Notebook: a two-helix minibinder against a putative phage-related repressor

Target, a putative bacteriophage-related transcriptional repressor from Aurantimonadaceae: MAPVYAEKLGIDPGWLLYGEEQRERQPIDVPLVSWVSAGKLQQSEGVTPAQIETFVPVSNLPRGDWIALTVAGDSMNRIAPEGSIIIVNRADDALLNDRFYVFAAAGGEATFKQWRSDPRPMLRPYSTNLDHLAIPAAADEYYVVGRVRRIITDV
Binder, the 87-residue starting design: PSEEEKEEERLREFIEDLEQLVRFKEAAKRYIPDLVERNVKRRAREKGGTPEELGAYKSRFMEKNMKELEPVLPQKLKRILEKHGNQ

Predicted starting complex, target first:
Amino acid sequence: MAPVYAEKLGIDPGWLLYGEEQRERQPIDVPLVSWVSAGKLQQSEGVTPAQIETFVPVSNLPRGDWIALTVAGDSMNRIAPEGSIIIVNRADDALLNDRFYVFAAAGGEATFKQWRSDPRPMLRPYSTNLDHLAIPAAADEYYVVGRVRRIITDV
Amino acid sequence: PSEEEKEEERLREFIEDLEQLVRFKEAAKRYIPDLVERNVKRRAREKGGTPEELGAYKSRFMEKNMKELEPVLPQKLKRILEKHGNQ
């Protein structure tokens, strides 16, 4: 009864059989990749098995195309200290002011920055280390790899 | 720590590394079908195709990803064995 009814309405039968709570509690295995691999993904068929260093189980993620990266350096340490895991949705490329993204340039160099649209478009560090400079968006042919939606920091 | 405690810790670390490899294998087995499905949908949206053409693409993409995974597990195991000095 329930699976047939769900199919007729276009509803995932798993939702009807196990409920929203059951599905929301199941972790998604998010592939952890290198910064080099992340910078090459825009023009590929997604993360391949050879690019996956490990999987990070993450609960309560909405539908998306998720990857994980390990923060290197301190350019974003006000929200993600070095060693933090950032969880990035590749399906979300809409640039919103003050939100956080992974960007890449044509040379395959991915970077984690805050998007700022005012006074001019820029990729801004979010750091206590004032030596990091904002990067004008026009400084390269940047594209959005994805939006950072979760940060996991071990203390 | 005693020599016995040091040996137990080394054994525990070895077992934990092996358990992580098993978890990686199981996660990869769940991940690859999802990756293939997303790519078939993207291919259909961007280039269209008959069911036969999309089915062939699905098969080739699945085979490509399984071929890429095949050496990953042995290489990860080899690194674990080298880390722990097993011969």

The target surface at this site was mixed. Strand residues D29, P31, E53, T54 and F55 lay beside a loop running from E45 to T48, a short helical stretch at P49 and A50, then I52, with R63, G64 and D65 at one edge. It therefore offered greasy patches (P31, V47, P49, I52, F55) among acidic side chains (D29, E45, E53, D65). The binder laid two helices across it, and binder residues are numbered along its own chain. Structures and outcomes here are all computed: each verdict on binding comes from scoring a predicted complex, not from a measurement. The starting design served as the first current lead.

The first design carried F61L, on helix 2. In the current lead, F61 rested against target E45. Consider F61L, which was predicted to leave binding about the same. L61 had no steady contact with the target, and hydrogen bonds from binder Y31 and E68 to the target were lost too. The contacts alone would suggest some harm, so they do not explain the even result. The starting design stayed the current lead.

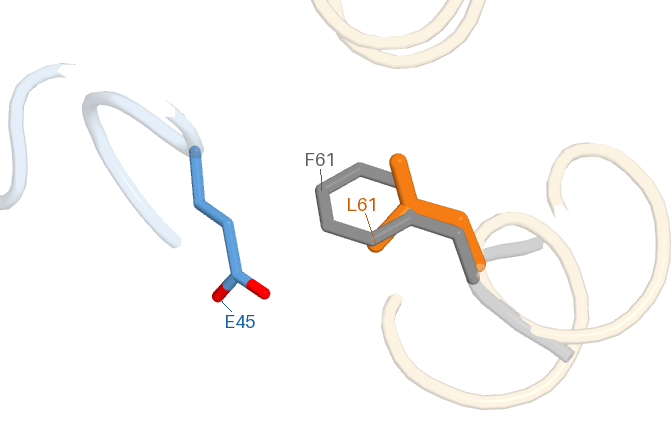
Close-up of F61L, with the old side chain in gray, the new one in orange and target residue E45 in blue. In every panel, a dashed line is a polar contact in that particular model; a bond that most other predictions lack is treated as absent in the text.

The next design carried N65P, also on helix 2, where N65 sat against target P49. For N65P, predicted binding to the target was lower. P65 still met P49, but nearby E68 lost its hydrogen bond to target T48. Proline fits poorly inside a helix, so a disturbed helix 2 is a plausible reason. The lead did not change.

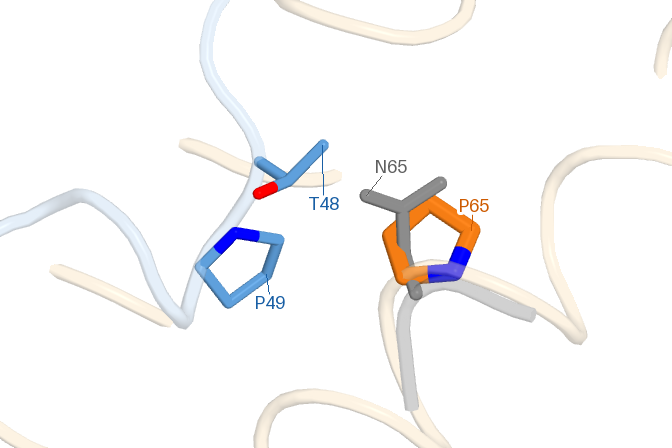
Close-up of N65P, with target residues T48 and P49.

A28M+Y31L came next, both on helix 1. A28 was a small contact on target F55. Y31 lay against P31, I52 and F55 and made a hydrogen bond to the backbone of V47. log: mut=A28M+Y31L vs ref=current lead -> far worse, as predicted binding. M28 reached P49, I52 and F55, but L31 kept only a marginal touch on I52, and E68 came away from P49. The larger residue at 28 evidently did not make up for what was lost, perhaps because leucine lacks the broad ring of tyrosine; the pair was not separated. The starting design was kept.

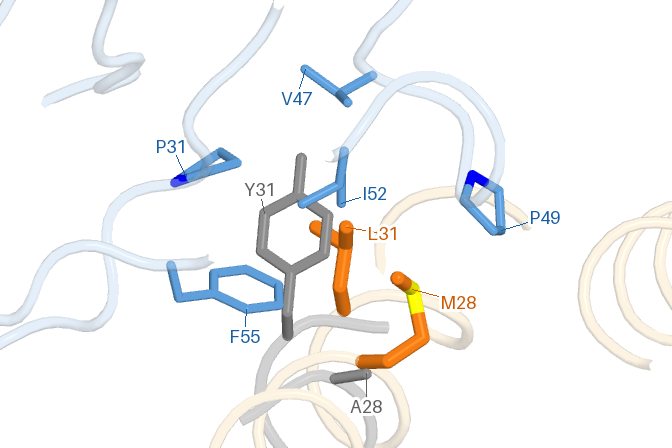
Close-up of A28M and Y31L, with target residues P31, V47, P49, I52 and F55.

The following design carried L35M on helix 1, where L35 only grazed the target loop at E45, G46 and V47. Consider L35M, which was predicted to improve binding. M35 still made only slight contact, with E45 and V47, while R38 settled more closely on D65. Against that, Y31 and E68 lost hydrogen bonds and I32 left P49, so the contacts do not clearly account for the gain. L35M was carried forward as the current lead.

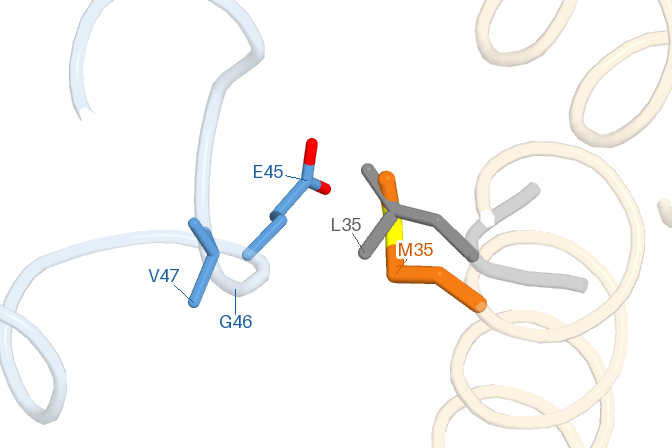
Close-up of L35M, with target residues E45, G46 and V47.

Y31H+K76R was tried on that lead. Y31 covered target P31, I52 and F55, and K76, on helix 2, made a hydrogen bond to the backbone of E53. For Y31H+K76R, binding to the target was predicted to be lower. H31 regained a hydrogen bond to the V47 backbone but lost P31, while R76 bonded to the backbone of both I52 and E53. V72 also left A50. Histidine's smaller, more polar ring may have covered the greasy patch less well, though the two mutations were not tested apart. L35M remained the lead.

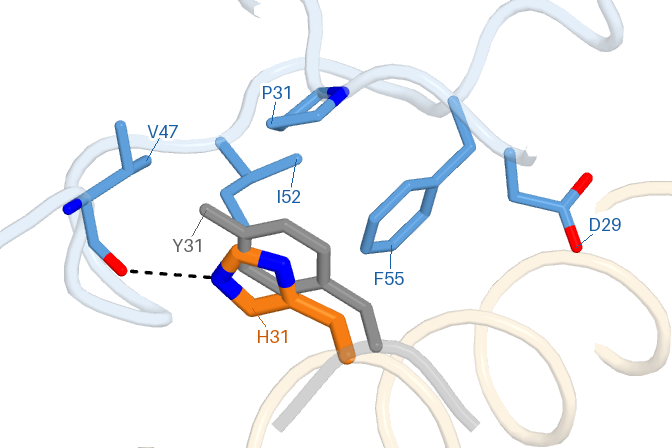
Close-up of Y31H, with target residues D29, P31, V47, I52 and F55.

Next was R42K, on helix 1, where R42 came only marginally near target E45. log: mut=R42K vs ref=current lead -> equivalent, by prediction. K42 had no steady contact. The positive charge was kept and little contact was at stake, which fits the flat result. The lead stood.

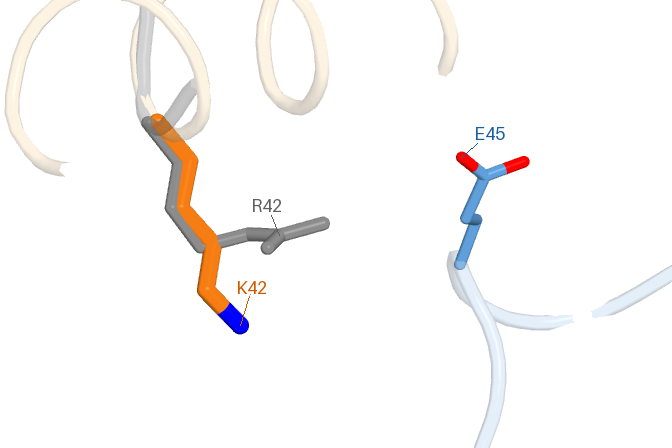
Close-up of R42K, with target residue E45.

P71V changed a helix 2 residue that had no steady contact with the target. Consider P71V, which was predicted to improve binding. V71 did not touch the target either, but its neighbor E68 now made hydrogen bonds to T48 and to the backbone of A50, and I32 returned to P49. Removing a proline from within the helix may have let that stretch sit better, in keeping with the poor showing of N65P. The current lead became L35M+P71V.

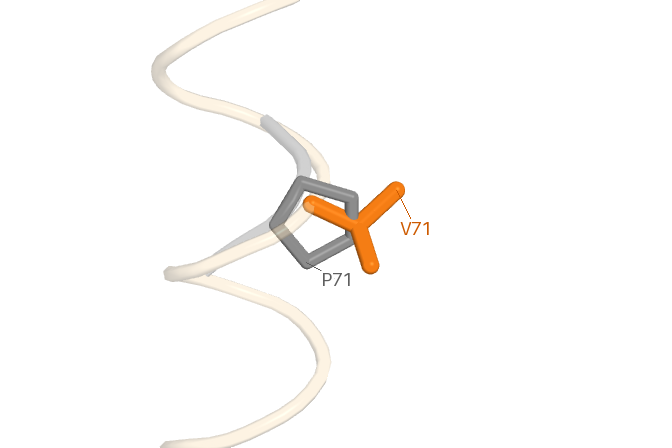
Close-up of P71V, with no target residue close enough to be drawn.

K78E reversed a charge further along helix 2, at a residue without steady target contact. For K78E, predicted binding to the target was steady. E78 made no steady contact either, so the swap probably took place too far from the surface to matter. The lead was unchanged.

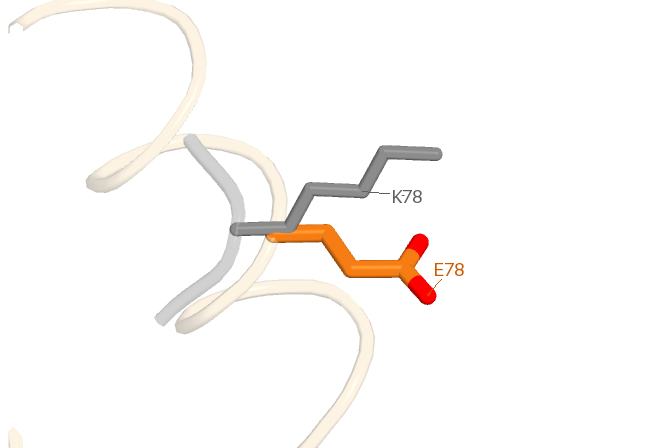
Close-up of K78E, with no target residue close enough to be drawn.

E13Q+Q20N altered helix 1 ahead of the contact region, and neither old residue held the target. log: mut=E13Q+Q20N vs ref=current lead -> equivalent, again a prediction. Neither new side chain reached the target. Y31 lost its contact with V47, without a visible cost. Both were mild polar swaps away from the interface, and the lead was kept.

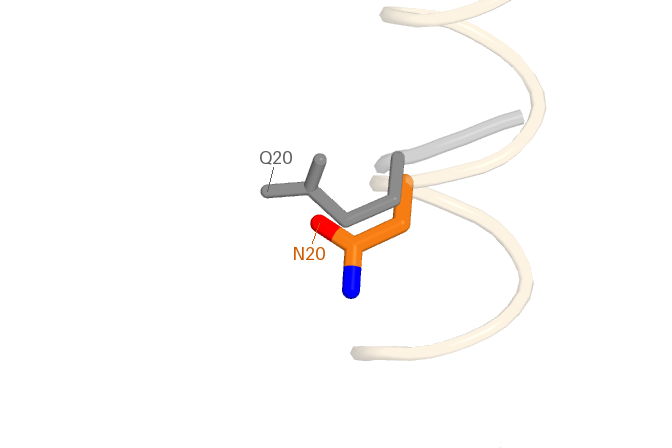
Close-up of Q20N, with no target residue close enough to be drawn.

K58E was another charge reversal, near the start of helix 2, and K58 had no steady contact. Consider K58E, which was predicted to leave binding about the same. E58 stayed clear of the target as well, so its charge probably had little to act on. The lead held.

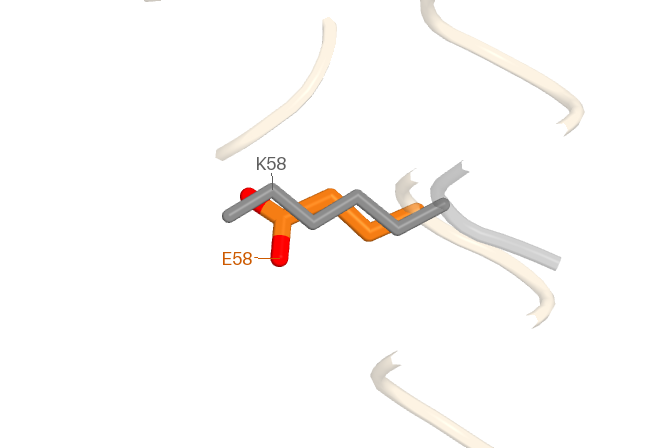
Close-up of K58E, with no target residue close enough to be drawn.

E13Q+E63D paired the earlier helix 1 swap with a shortened acid on helix 2. Neither E13 nor E63 had steady contact. For E13Q+E63D, binding to the target was predicted to be steady. The new residues made no steady contact, and Y31 again lost V47. With both sites off the interface, a small effect is unsurprising. L35M+P71V remained the lead.

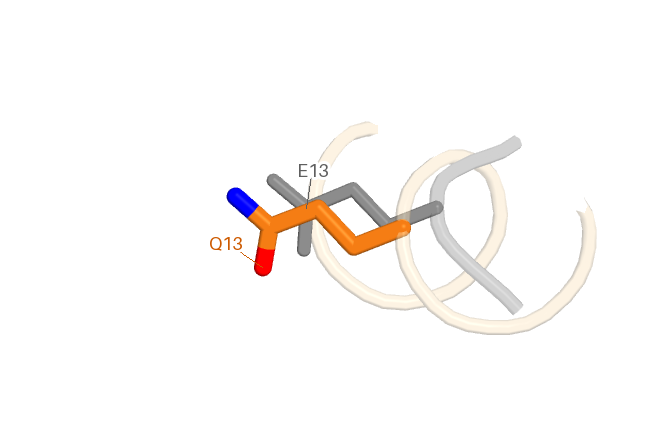
Close-up of E13Q, with no target residue close enough to be drawn.

Y31V+V72K touched both helices. Y31 now lay against P31, V47, I52 and F55, and V72 against P49 and A50. log: mut=Y31V+V72K vs ref=current lead -> far worse, as predicted. V31 held only F55. K72 gave up its greasy contacts for hydrogen bonds to the backbone of A50 and I52, while L69 lost P49. Valine is much smaller than tyrosine, and lysine brings charge to a nonpolar spot; either could have hurt, and the shares are unknown. The lead stayed.

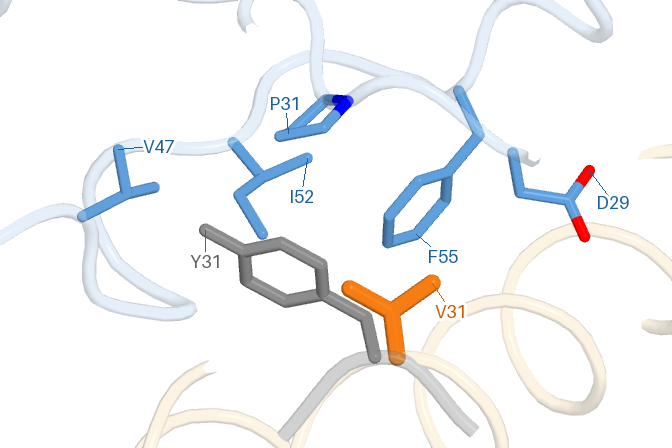
Close-up of Y31V, with target residues D29, P31, V47, I52 and F55.

E68T+L69Y changed neighbors on helix 2. E68 bonded to T48 and to the A50 backbone while lying against P49 and A50; L69 sat on P49. Consider E68T+L69Y, which was predicted to worsen binding greatly. T68 kept P49 and A50 but lost the hydrogen bonds, and Y69 kept P49. Y31 also lost V47, and V72 lost P49. Threonine's shorter, uncharged side chain may explain the missing bonds, but the bulkier Y69 could share the blame. The lead was kept.

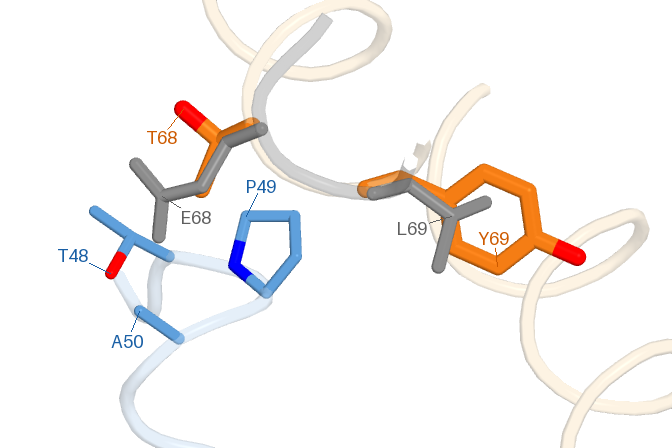
Close-up of E68T and L69Y, with target residues T48, P49 and A50.

Y31R tested the tyrosine position alone, with Y31 still covering P31, V47, I52 and F55. For Y31R, predicted binding to the target was lower. R31 turned to D29, touching it and bonding to its backbone, and kept F55, but lost P31, V47 and I52. A charged, flexible chain probably replaced a flat ring poorly on this greasy patch, even with an acid nearby. The lead did not move.

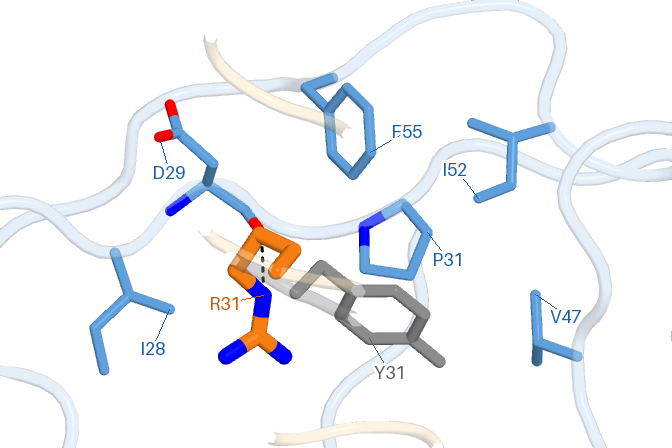
Close-up of Y31R, with target residues I28, D29, P31, V47, I52 and F55.

P33T+F61L brought back the earlier leucine beside a new helix 1 change. P33 had no steady contact, and F61 lay on E45. log: mut=P33T+F61L vs ref=current lead -> better, as predicted binding. T33 did not touch the target. L61 this time stayed on E45, M35 joined it there, and Y31 regained its hydrogen bond to the V47 backbone, while K76 lost one to I52. Relief of a proline within helix 1 is a possible reason, but P33T was never tried alone, and F61L had been neutral in a different background. Both were carried forward, making the lead L35M+P71V+P33T+F61L.

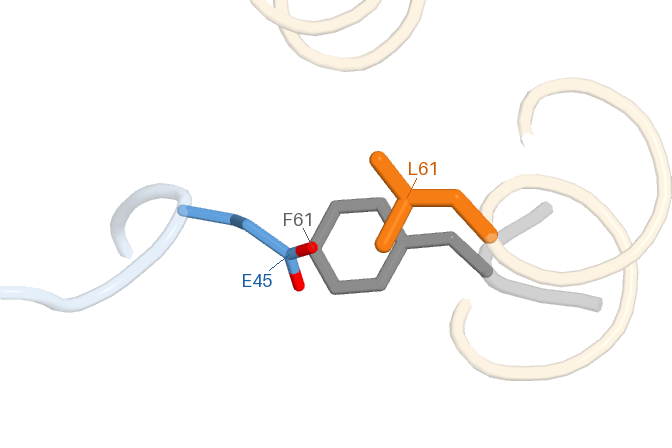
Close-up of F61L, with target residue E45.

Y31F removed only the hydroxyl of Y31, which touched P31, V47, I52 and F55 and bonded to the V47 backbone. Consider Y31F, which was predicted to leave binding about the same. F31 kept all the greasy contacts and lost the hydrogen bond; M35 also left E45. The ring thus seemed to matter more than the hydroxyl. The lead was retained.

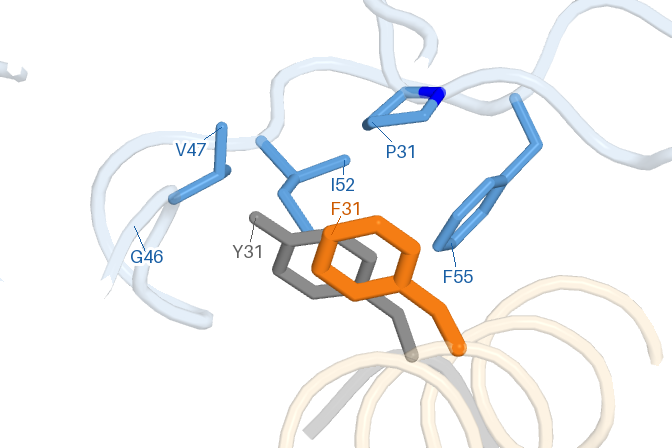
Close-up of Y31F, with target residues P31, G46, V47, I52 and F55.

The overall best was therefore L35M+P71V+P33T+F61L, predicted to bind far better than the starting design, with a confidently modelled interface. Whether it binds in reality is unknown.
Best design: PSEEEKEEERLREFIEDLEQLVRFKEAAKRYITDMVERNVKRRAREKGGTPEELGAYKSRLMEKNMKELEVVLPQKLKRILEKHGNQ

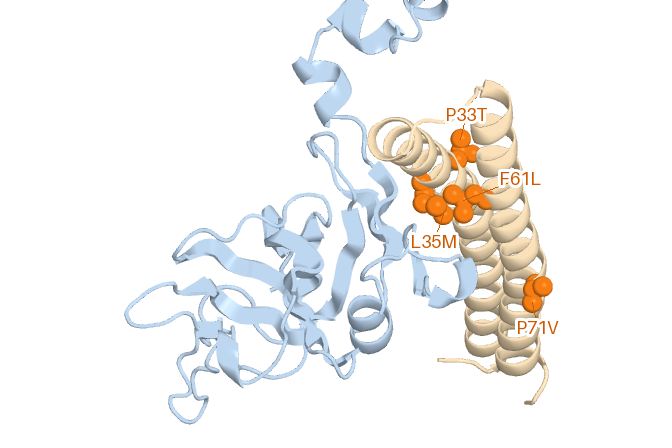
The whole complex, with the target in pale blue, the binder in pale orange and the side chains that differ from the start as orange spheres.

What the predictions favor for this target is a large aromatic residue at binder position 31, over P31, V47, I52 and F55. Tyrosine and phenylalanine scored alike; arginine alone was worse, and histidine, leucine and valine fell short in company with other mutations. Around it, F24 and A27 meet F55, and I32, L69 and V72 meet P49, so nonpolar side chains look suitable there, though the evidence on 69 and 72 comes from paired changes. E68 appears worth keeping for its bonds to T48 and the A50 backbone, with the same caution.

The target's acids invite basic or polar partners: R30 pairs with D29, R38 with D65, and N39 and Y57 bond at E45. These were never varied, so their value is inferred from the contacts. K41 lies near target R63, an untested like-charge clash. The predictions also advise against placing proline within the helices: adding one at 65 hurt, removing one at 71 helped, and removing one at 33 helped alongside F61L. Methionine at 35 was favored for reasons the contacts leave open. Changes at 13, 20, 58, 63 and 78, away from the surface, made little predicted difference.